Substitutions in a minibinder against the PRD domain protein EF_0829/AHA_3910

A tyrosine on one helix of the bacterial PRD domain protein EF_0829/AHA_3910 marks the site considered here, a surface where methionines and aliphatic side chains lie alongside an acidic stretch. The binder is a helical miniprotein of 93 residues. All structures and outcomes below are computed by a predictive model, and none is confirmed by experiment.

Target sequence: MQLEDRLMILKEAGQIDEEVFTNVNKIIFMMKEEYNIELTEENGAMLVTHLSIALQRIKKGEIINQLDKEIFSQVKDNKFYKISEDIVNNIENLINVLIPFNEKVYIVMHLCALLEK

Starting binder: MFNREELREKFREAVRDPRRPGLPIQLAALYGIFYGEEAIEELARDAIDVGDDDAIERMERFVRELEEGKLKYADIFEIFGKMLLEAIRRLRQ

Predicted structure:
């Protein structure tokens, strides 16, 4: 399965709408063009799925609980934390969506894991 | 950088802490995101090694509350929490 197939399945299942589908595809393209990171099903399935669901949640105005402080501390200590924050900021600018802090932390966590590989 | 064994030790400590029943599940999600789904079996073995029946029950209750929508966390905690508990159940058979 390719990442594009994964996004189509999420859309067909009603988990994301067309706007979120389009925005996630823009993000995938940005990752390759700006960061030389080619997202694939193998390395990006979890990130892309999480991002898709998170963006739809944000669009619906739904709020999630903050990550436990101890877990957040582990994320902040990761050597890729700063660049992952920068990537999230670039995502916000690319798709013109403000991402709440509680959502940013999860996205940063997935990006740190991606960049470790 | 996360040390894999350091995360396992934090997980073992969290399993034994009755005041923080969600922390083992969140650590399992972190571990699974960094090391893959197949790594969750390692944590299941850890939980069986250090946890008593009450510790396992606390984790089960936390995951049940996630499933029921009573706790509003990111989906990864339900996903990895269920994987962890399924592995624990298999290994205890």

That tyrosine, target Tyr106, meets binder Ala74, Ile76 and Phe77 in the starting design. The binder's second helix runs from target Asp68 and Ile71 across to Met109, His110 and Ala113, while a binder loop pairs its backbone with target Asn65. Each variant is made from, and compared with, the incumbent, meaning the best design so far.

What Leu7→Tyr does to predicted binding is leave it as is. Either side chain, on the binder's first helix, only grazes target Gln74, so the ring seems to find little to engage. Leu7 stays.

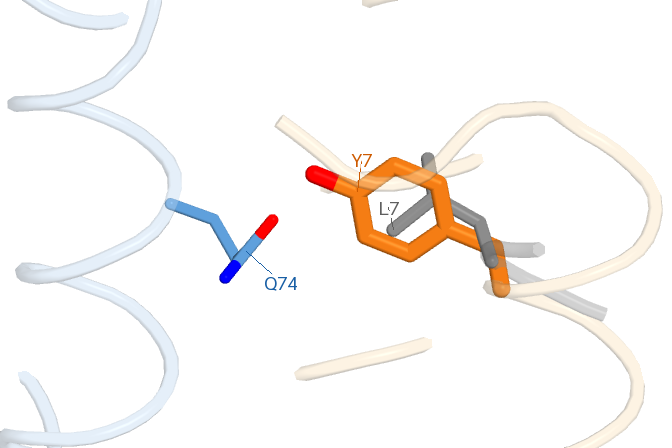
Binder Leu7→Tyr beside target Gln74, with the old side chain gray, the new one orange and the target blue. Each close-up shows one of several predicted models, with close polar atoms joined by dashes; only those that persist from model to model count as bonds in the text.

Computed for Leu23→Val: tighter binding to the target. On the second helix, leucine rests against target Asp68 and Ile71, whereas valine hardly reaches them. Binder Lys72 also gains a backbone hydrogen bond to target Asn65, so the smaller side chain may let the binder settle more comfortably. Val23 is carried forward.

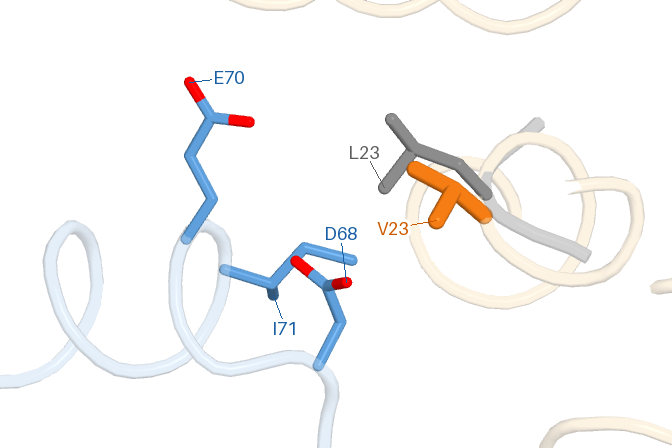
Binder Leu23→Val with target Asp68, Glu70 and Ile71.

Here Lys10→Met is examined, and modelled binding is unaffected by it. Lysine on the first helix touches target Gln74, and methionine touches Glu70 as well. A nonpolar chain probably earns little against such polar partners, and Lys10 remains.

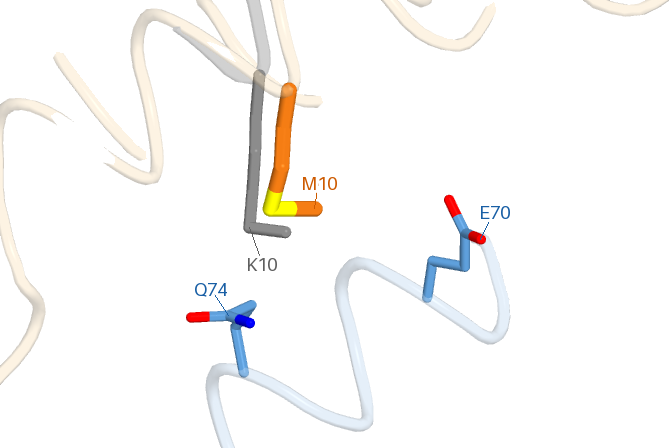
Binder Lys10→Met with target Glu70 and Gln74.

Against the target, the variant with Ile33→Phe and Asp75→Pro is predicted to perform far worse than the incumbent. Beforehand, binder Ile33 lies against target His110, and Asp75, on the fifth helix, skims target Ile53 and Arg57. The variant cannot be placed reliably, so its contacts are unknown. A crowding ring or a backbone constrained by proline could be responsible, and neither substitution is kept.

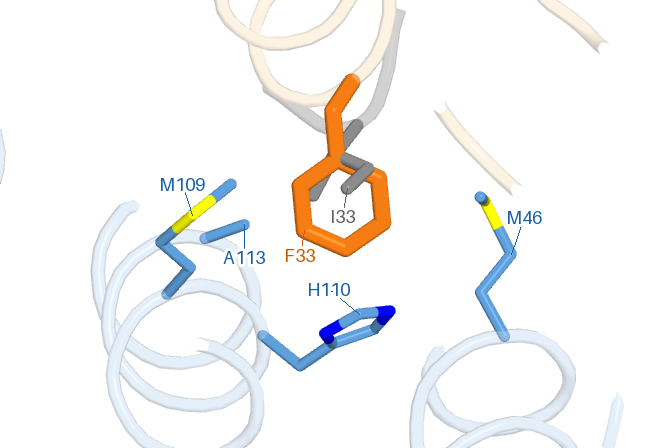
Binder Ile33→Phe with target Met46, Met109, His110 and Ala113.

If Phe77→Leu is made, the binder is expected to bind the target better. Both side chains reach from the fifth helix to target Leu67 and Tyr106, but the surroundings shift. Binder Gln26 picks up target Leu67, binder Ile33 picks up Met109, and binder Ile76 trades His110 for Met46. A smaller hydrophobic group plausibly lets its neighbours seat more closely. Leu77 joins the incumbent.

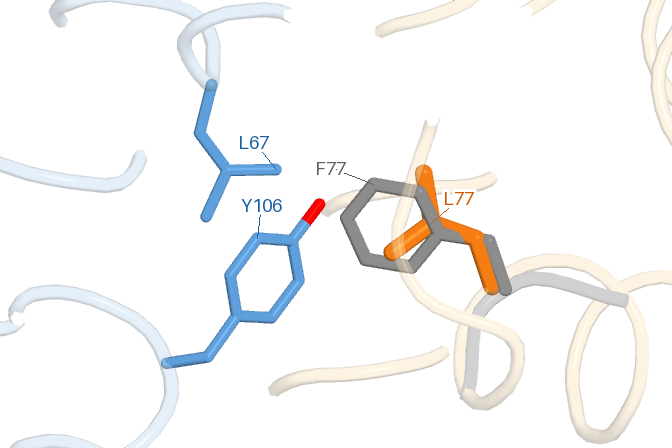
Binder Phe77→Leu with target Leu67 and Tyr106.

What Gln26→Glu does to computed binding is leave it about where it was. This second-helix position keeps its contacts with target Leu67 and Ile71 and its hydrogen bond to the backbone of Asp68. Added packing against Asp68 may be offset by the neighbouring negative charges, and binder Arg20 loses its salt bridge to target Glu70. Gln26 stays.

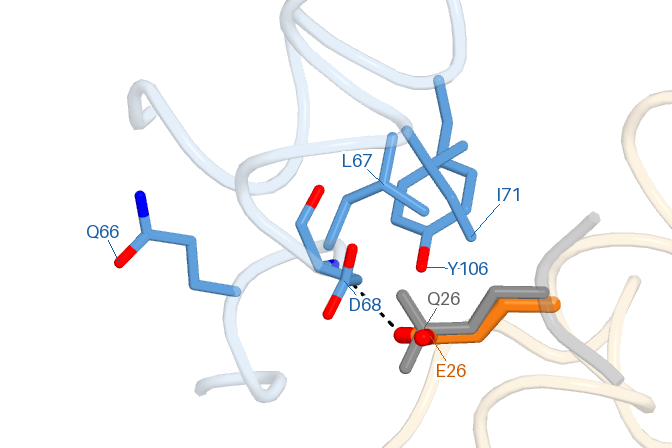
Binder Gln26→Glu with target Gln66, Leu67, Asp68, Ile71 and Tyr106.

Computed for Lys10→Arg: essentially unaltered binding. Lysine now lies against target Glu70 and Gln74, while arginine meets only Glu70. The lost contact appears to matter little, and the incumbent stands.

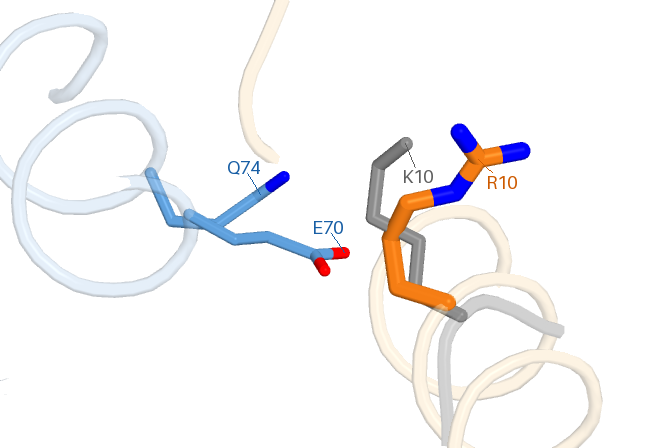
Binder Lys10→Arg with target Glu70 and Gln74.

Here Leu7→Met is examined, and predicted binding is unaffected. The incumbent's leucine leans on target Gln74, whereas methionine holds no lasting contact, which suggests a peripheral position. Leu7 is retained.

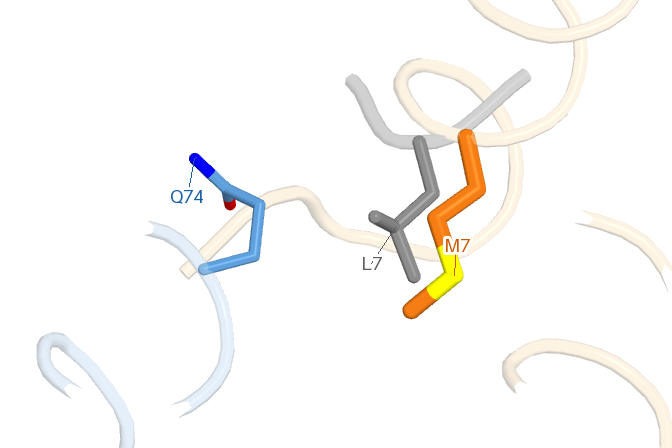
Binder Leu7→Met beside target Gln74.

The variant with Phe2→His and Leu27→Trp is predicted to perform better against the target than the incumbent. In the binder's opening loop, Phe2 touches target Gln74, Val75 and Asn78, while histidine concentrates on Gln74, adding backbone and side-chain hydrogen bonds. On the second helix, Leu27 meets only target Ile71, while tryptophan also covers Glu70 and Gln74. The salt bridge from binder Arg20 to target Glu70 is lost. This comparison cannot divide the credit, and both substitutions are carried forward.

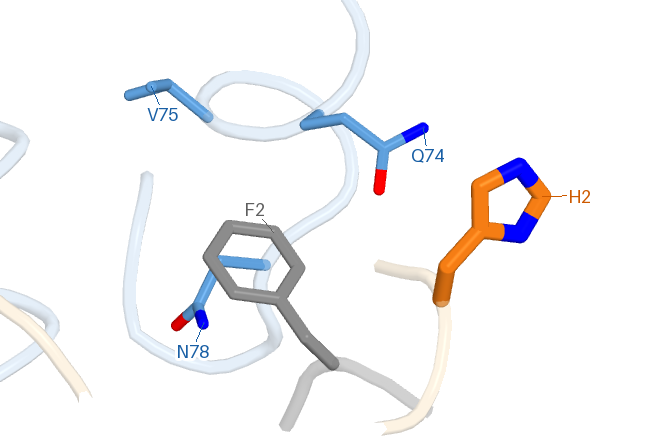
Binder Phe2→His with target Gln74, Val75 and Asn78.

If Trp27→Leu is made, the binder is expected to bind about equally well. Leucine falls back to target Ile71 alone, so the ring's wider coverage looks dispensable and His2 becomes the likelier source of the preceding gain. Yet His2 loses its hydrogen bonds to target Gln74 here without evident cost, so the contacts do not explain that gain. Trp27 stays.

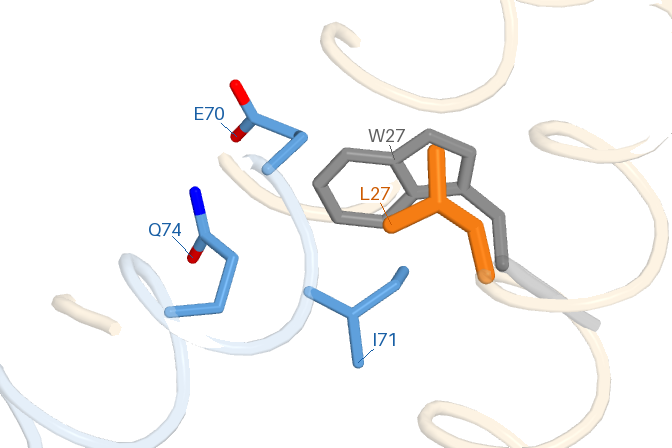
Binder Trp27→Leu with target Glu70, Ile71 and Gln74.

What Leu77→Tyr does to predicted binding is weaken it. Tyrosine still lies against target Tyr106 and adds a hydrogen bond to it. However, binder Val23 leaves target Asp68, binder Gln26 leaves Leu67, and binder His2 loses a hydrogen bond to Gln74. Since phenylalanine also trails leucine, an aromatic ring is probably too bulky here. Leu77 is kept.

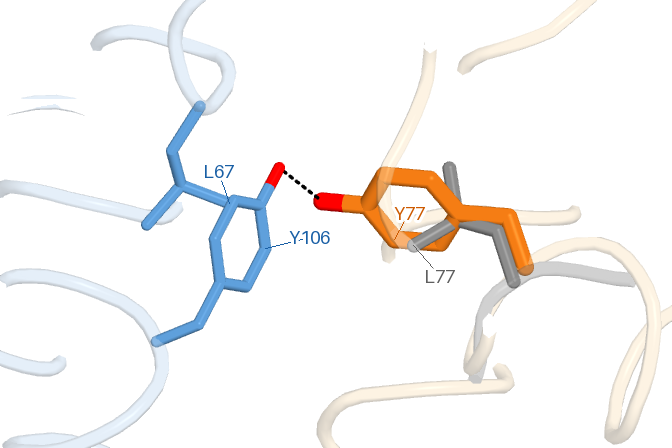
Binder Leu77→Tyr with target Leu67 and Tyr106.

Computed for Trp27→Leu with Lys72→His: binding much as before. Leucine again keeps target Ile71 and gives up Glu70 and Gln74. In the loop before the fifth helix, histidine preserves the backbone pairing with target Asn65, though not the additional hydrogen bond seen with lysine. Neither substitution is adopted.

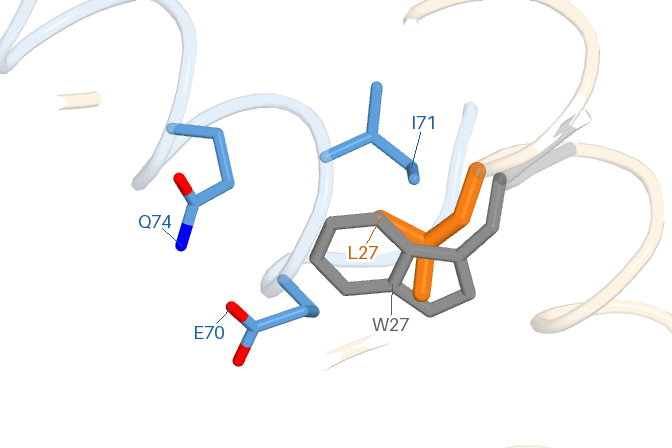
Binder Trp27→Leu, from the paired variant, with target Glu70, Ile71 and Gln74.

Here Lys72→Leu is examined, and modelled binding is unaffected. The hydrogen bonds to target Asn65 persist, as one would expect if they rely on the main chain and need no positive charge. Lys72 remains.

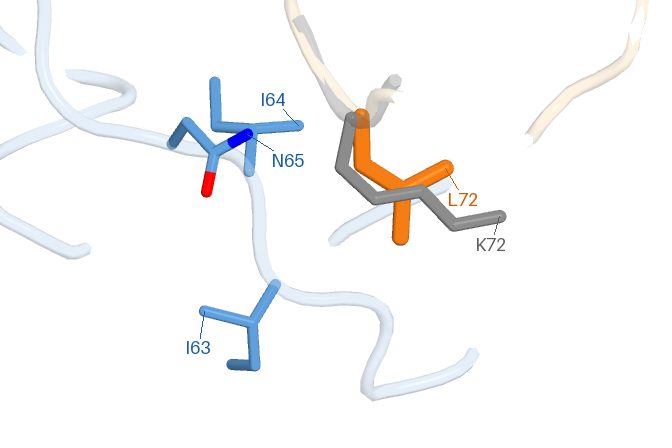
Binder Lys72→Leu with target Ile63, Ile64 and Asn65.

Against the target, the Gln26→Met variant is predicted to perform on par with the incumbent. Methionine gives up the hydrogen bond to the backbone of target Asp68 but rests against that residue, as well as Leu67 and Ile71. Packing from a chain of similar length may compensate. Gln26 is retained.

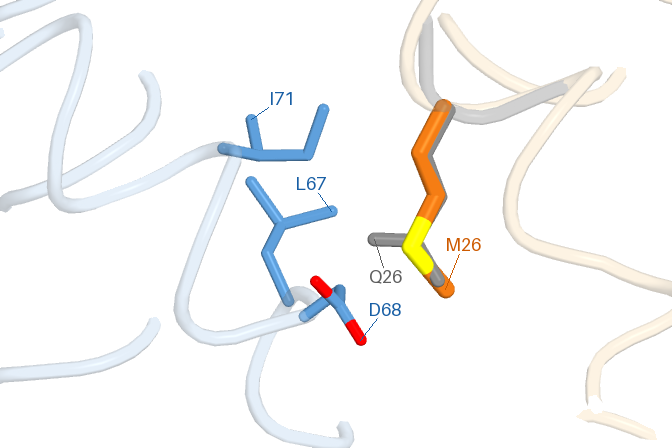
Binder Gln26→Met with target Leu67, Asp68 and Ile71.

If Met1→Lys is made, the binder is expected to bind equally well. The terminal methionine touches target Gln74 and Asn78 and pairs its backbone with Asp77, whereas lysine finds no stable partner. Binder Lys10 also loses a salt bridge to target Glu70. These edge contacts apparently contribute little, and Met1 stays.

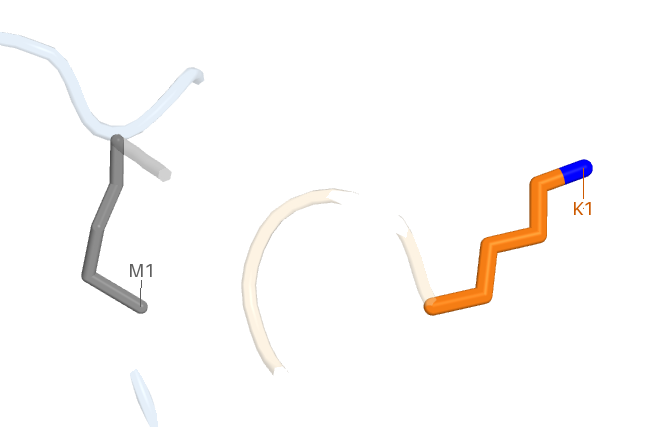
Binder Met1→Lys, with the old binder laid onto the new pose and no target residue near enough to draw.

What Gln26→Val and Phe34→His together do to predicted binding is weaken it greatly. In the incumbent, Gln26 hydrogen-bonds to the backbone of target Asp68, and Phe34, further along the second helix, covers target Cys112, Ala113 and Glu116. No trustworthy arrangement emerges for the variant. Histidine may be too polar for that patch, or valine too short and too poor a helix former, but the effects cannot be separated. Both are dropped.

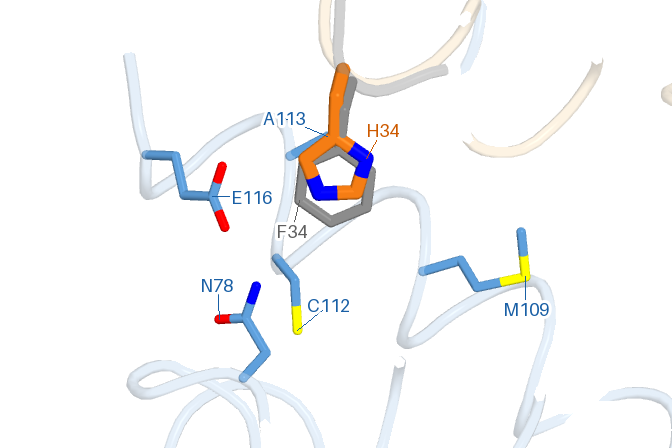
Binder Phe34→His with target Asn78, Met109, Cys112, Ala113 and Glu116.

Computed for Ala74→Leu: far weaker binding to the target. This loop position touches target Tyr106 either way, but binder Ile33 loses target Met46 and binder Met1 loses Asn78. Those changes hardly account for so large a drop. A reasonable inference is that alanine fills a tight space and leucine wedges the surfaces apart. Ala74 is kept.

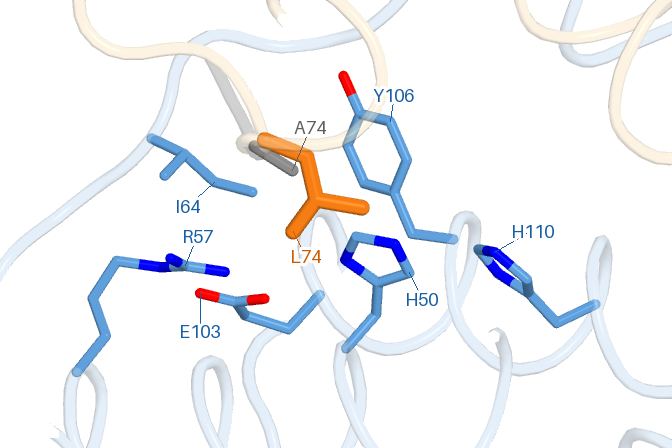
Binder Ala74→Leu with target His50, Arg57, Ile64, Glu103, Tyr106 and His110.

Here Arg20→Val and Trp27→Gln are examined together, and predicted binding is unaffected. Valine, in the loop before the second helix, forfeits the salt bridge to target Asp68 and has no lasting contact. Glutamine leaves target Glu70, keeps Ile71 and hydrogen-bonds to Gln74. Neither the salt bridge nor the ring seems essential, although opposing effects could cancel. The incumbent stands.

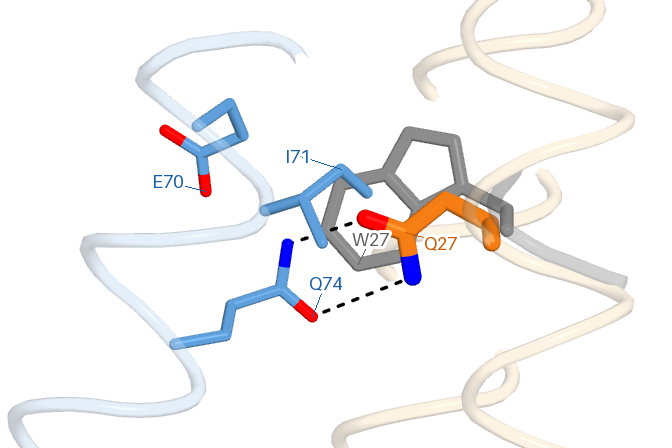
Binder Trp27→Gln with target Glu70, Ile71 and Gln74.

Against the target, the Lys72→Tyr variant is predicted to perform on par with the incumbent. As with histidine, the additional hydrogen bond to target Asn65 disappears while the backbone pairing survives, again suggesting that the side chain is secondary. Lys72 stays.

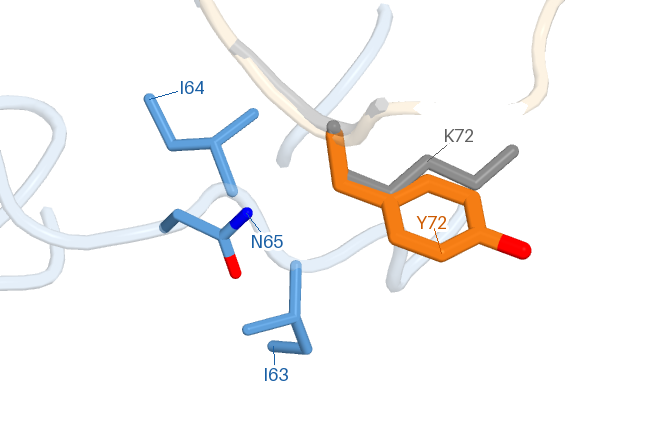
Binder Lys72→Tyr with target Ile63, Ile64 and Asn65.

The best design overall carries Phe2→His, Leu23→Val, Leu27→Trp and Phe77→Leu. Its predicted binding ranks far above that of the start, and its interface is modelled with confidence.

Final binder: MHNREELREKFREAVRDPRRPGVPIQWAALYGIFYGEEAIEELARDAIDVGDDDAIERMERFVRELEEGKLKYADILEIFGKMLLEAIRRLRQ

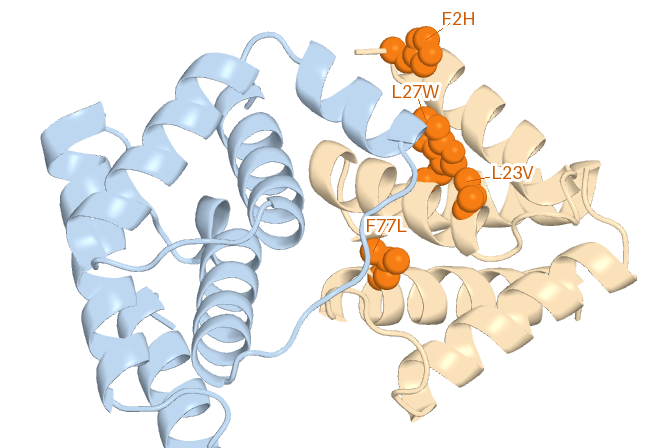
The final complex, with the target pale blue, the binder pale orange and the side chains that differ from the start as orange spheres.

The predictions favor a closely fitted hydrophobic centre with modest side chains around target Tyr106. That means alanine at binder position 74, where leucine is very costly, and leucine at 77 in preference to either aromatic residue tried. Binder Ile76 and Phe80 extend this surface to target Met46, though neither is varied. Binder Ile33, against target Met46, Met109 and His110, and binder Phe34, against Cys112, Ala113 and Glu116, are best preserved, with the caveat that the large losses involving them come from paired substitutions.

Along the target's stretch from Leu67 to Gln74, the predictions favor valine over leucine at binder position 23. They accept glutamine, glutamate or methionine at 26, and tryptophan, leucine or glutamine at 27, all of which reach target Ile71. Histidine is the likely preference at binder position 2, facing target Gln74. Binder position 72 pairs its backbone with target Asn65 whichever side chain is tried, and positions 1, 7, 10 and 20 appear tolerant. The main thing to avoid is extra bulk near target Tyr106, even when it brings a new hydrogen bond.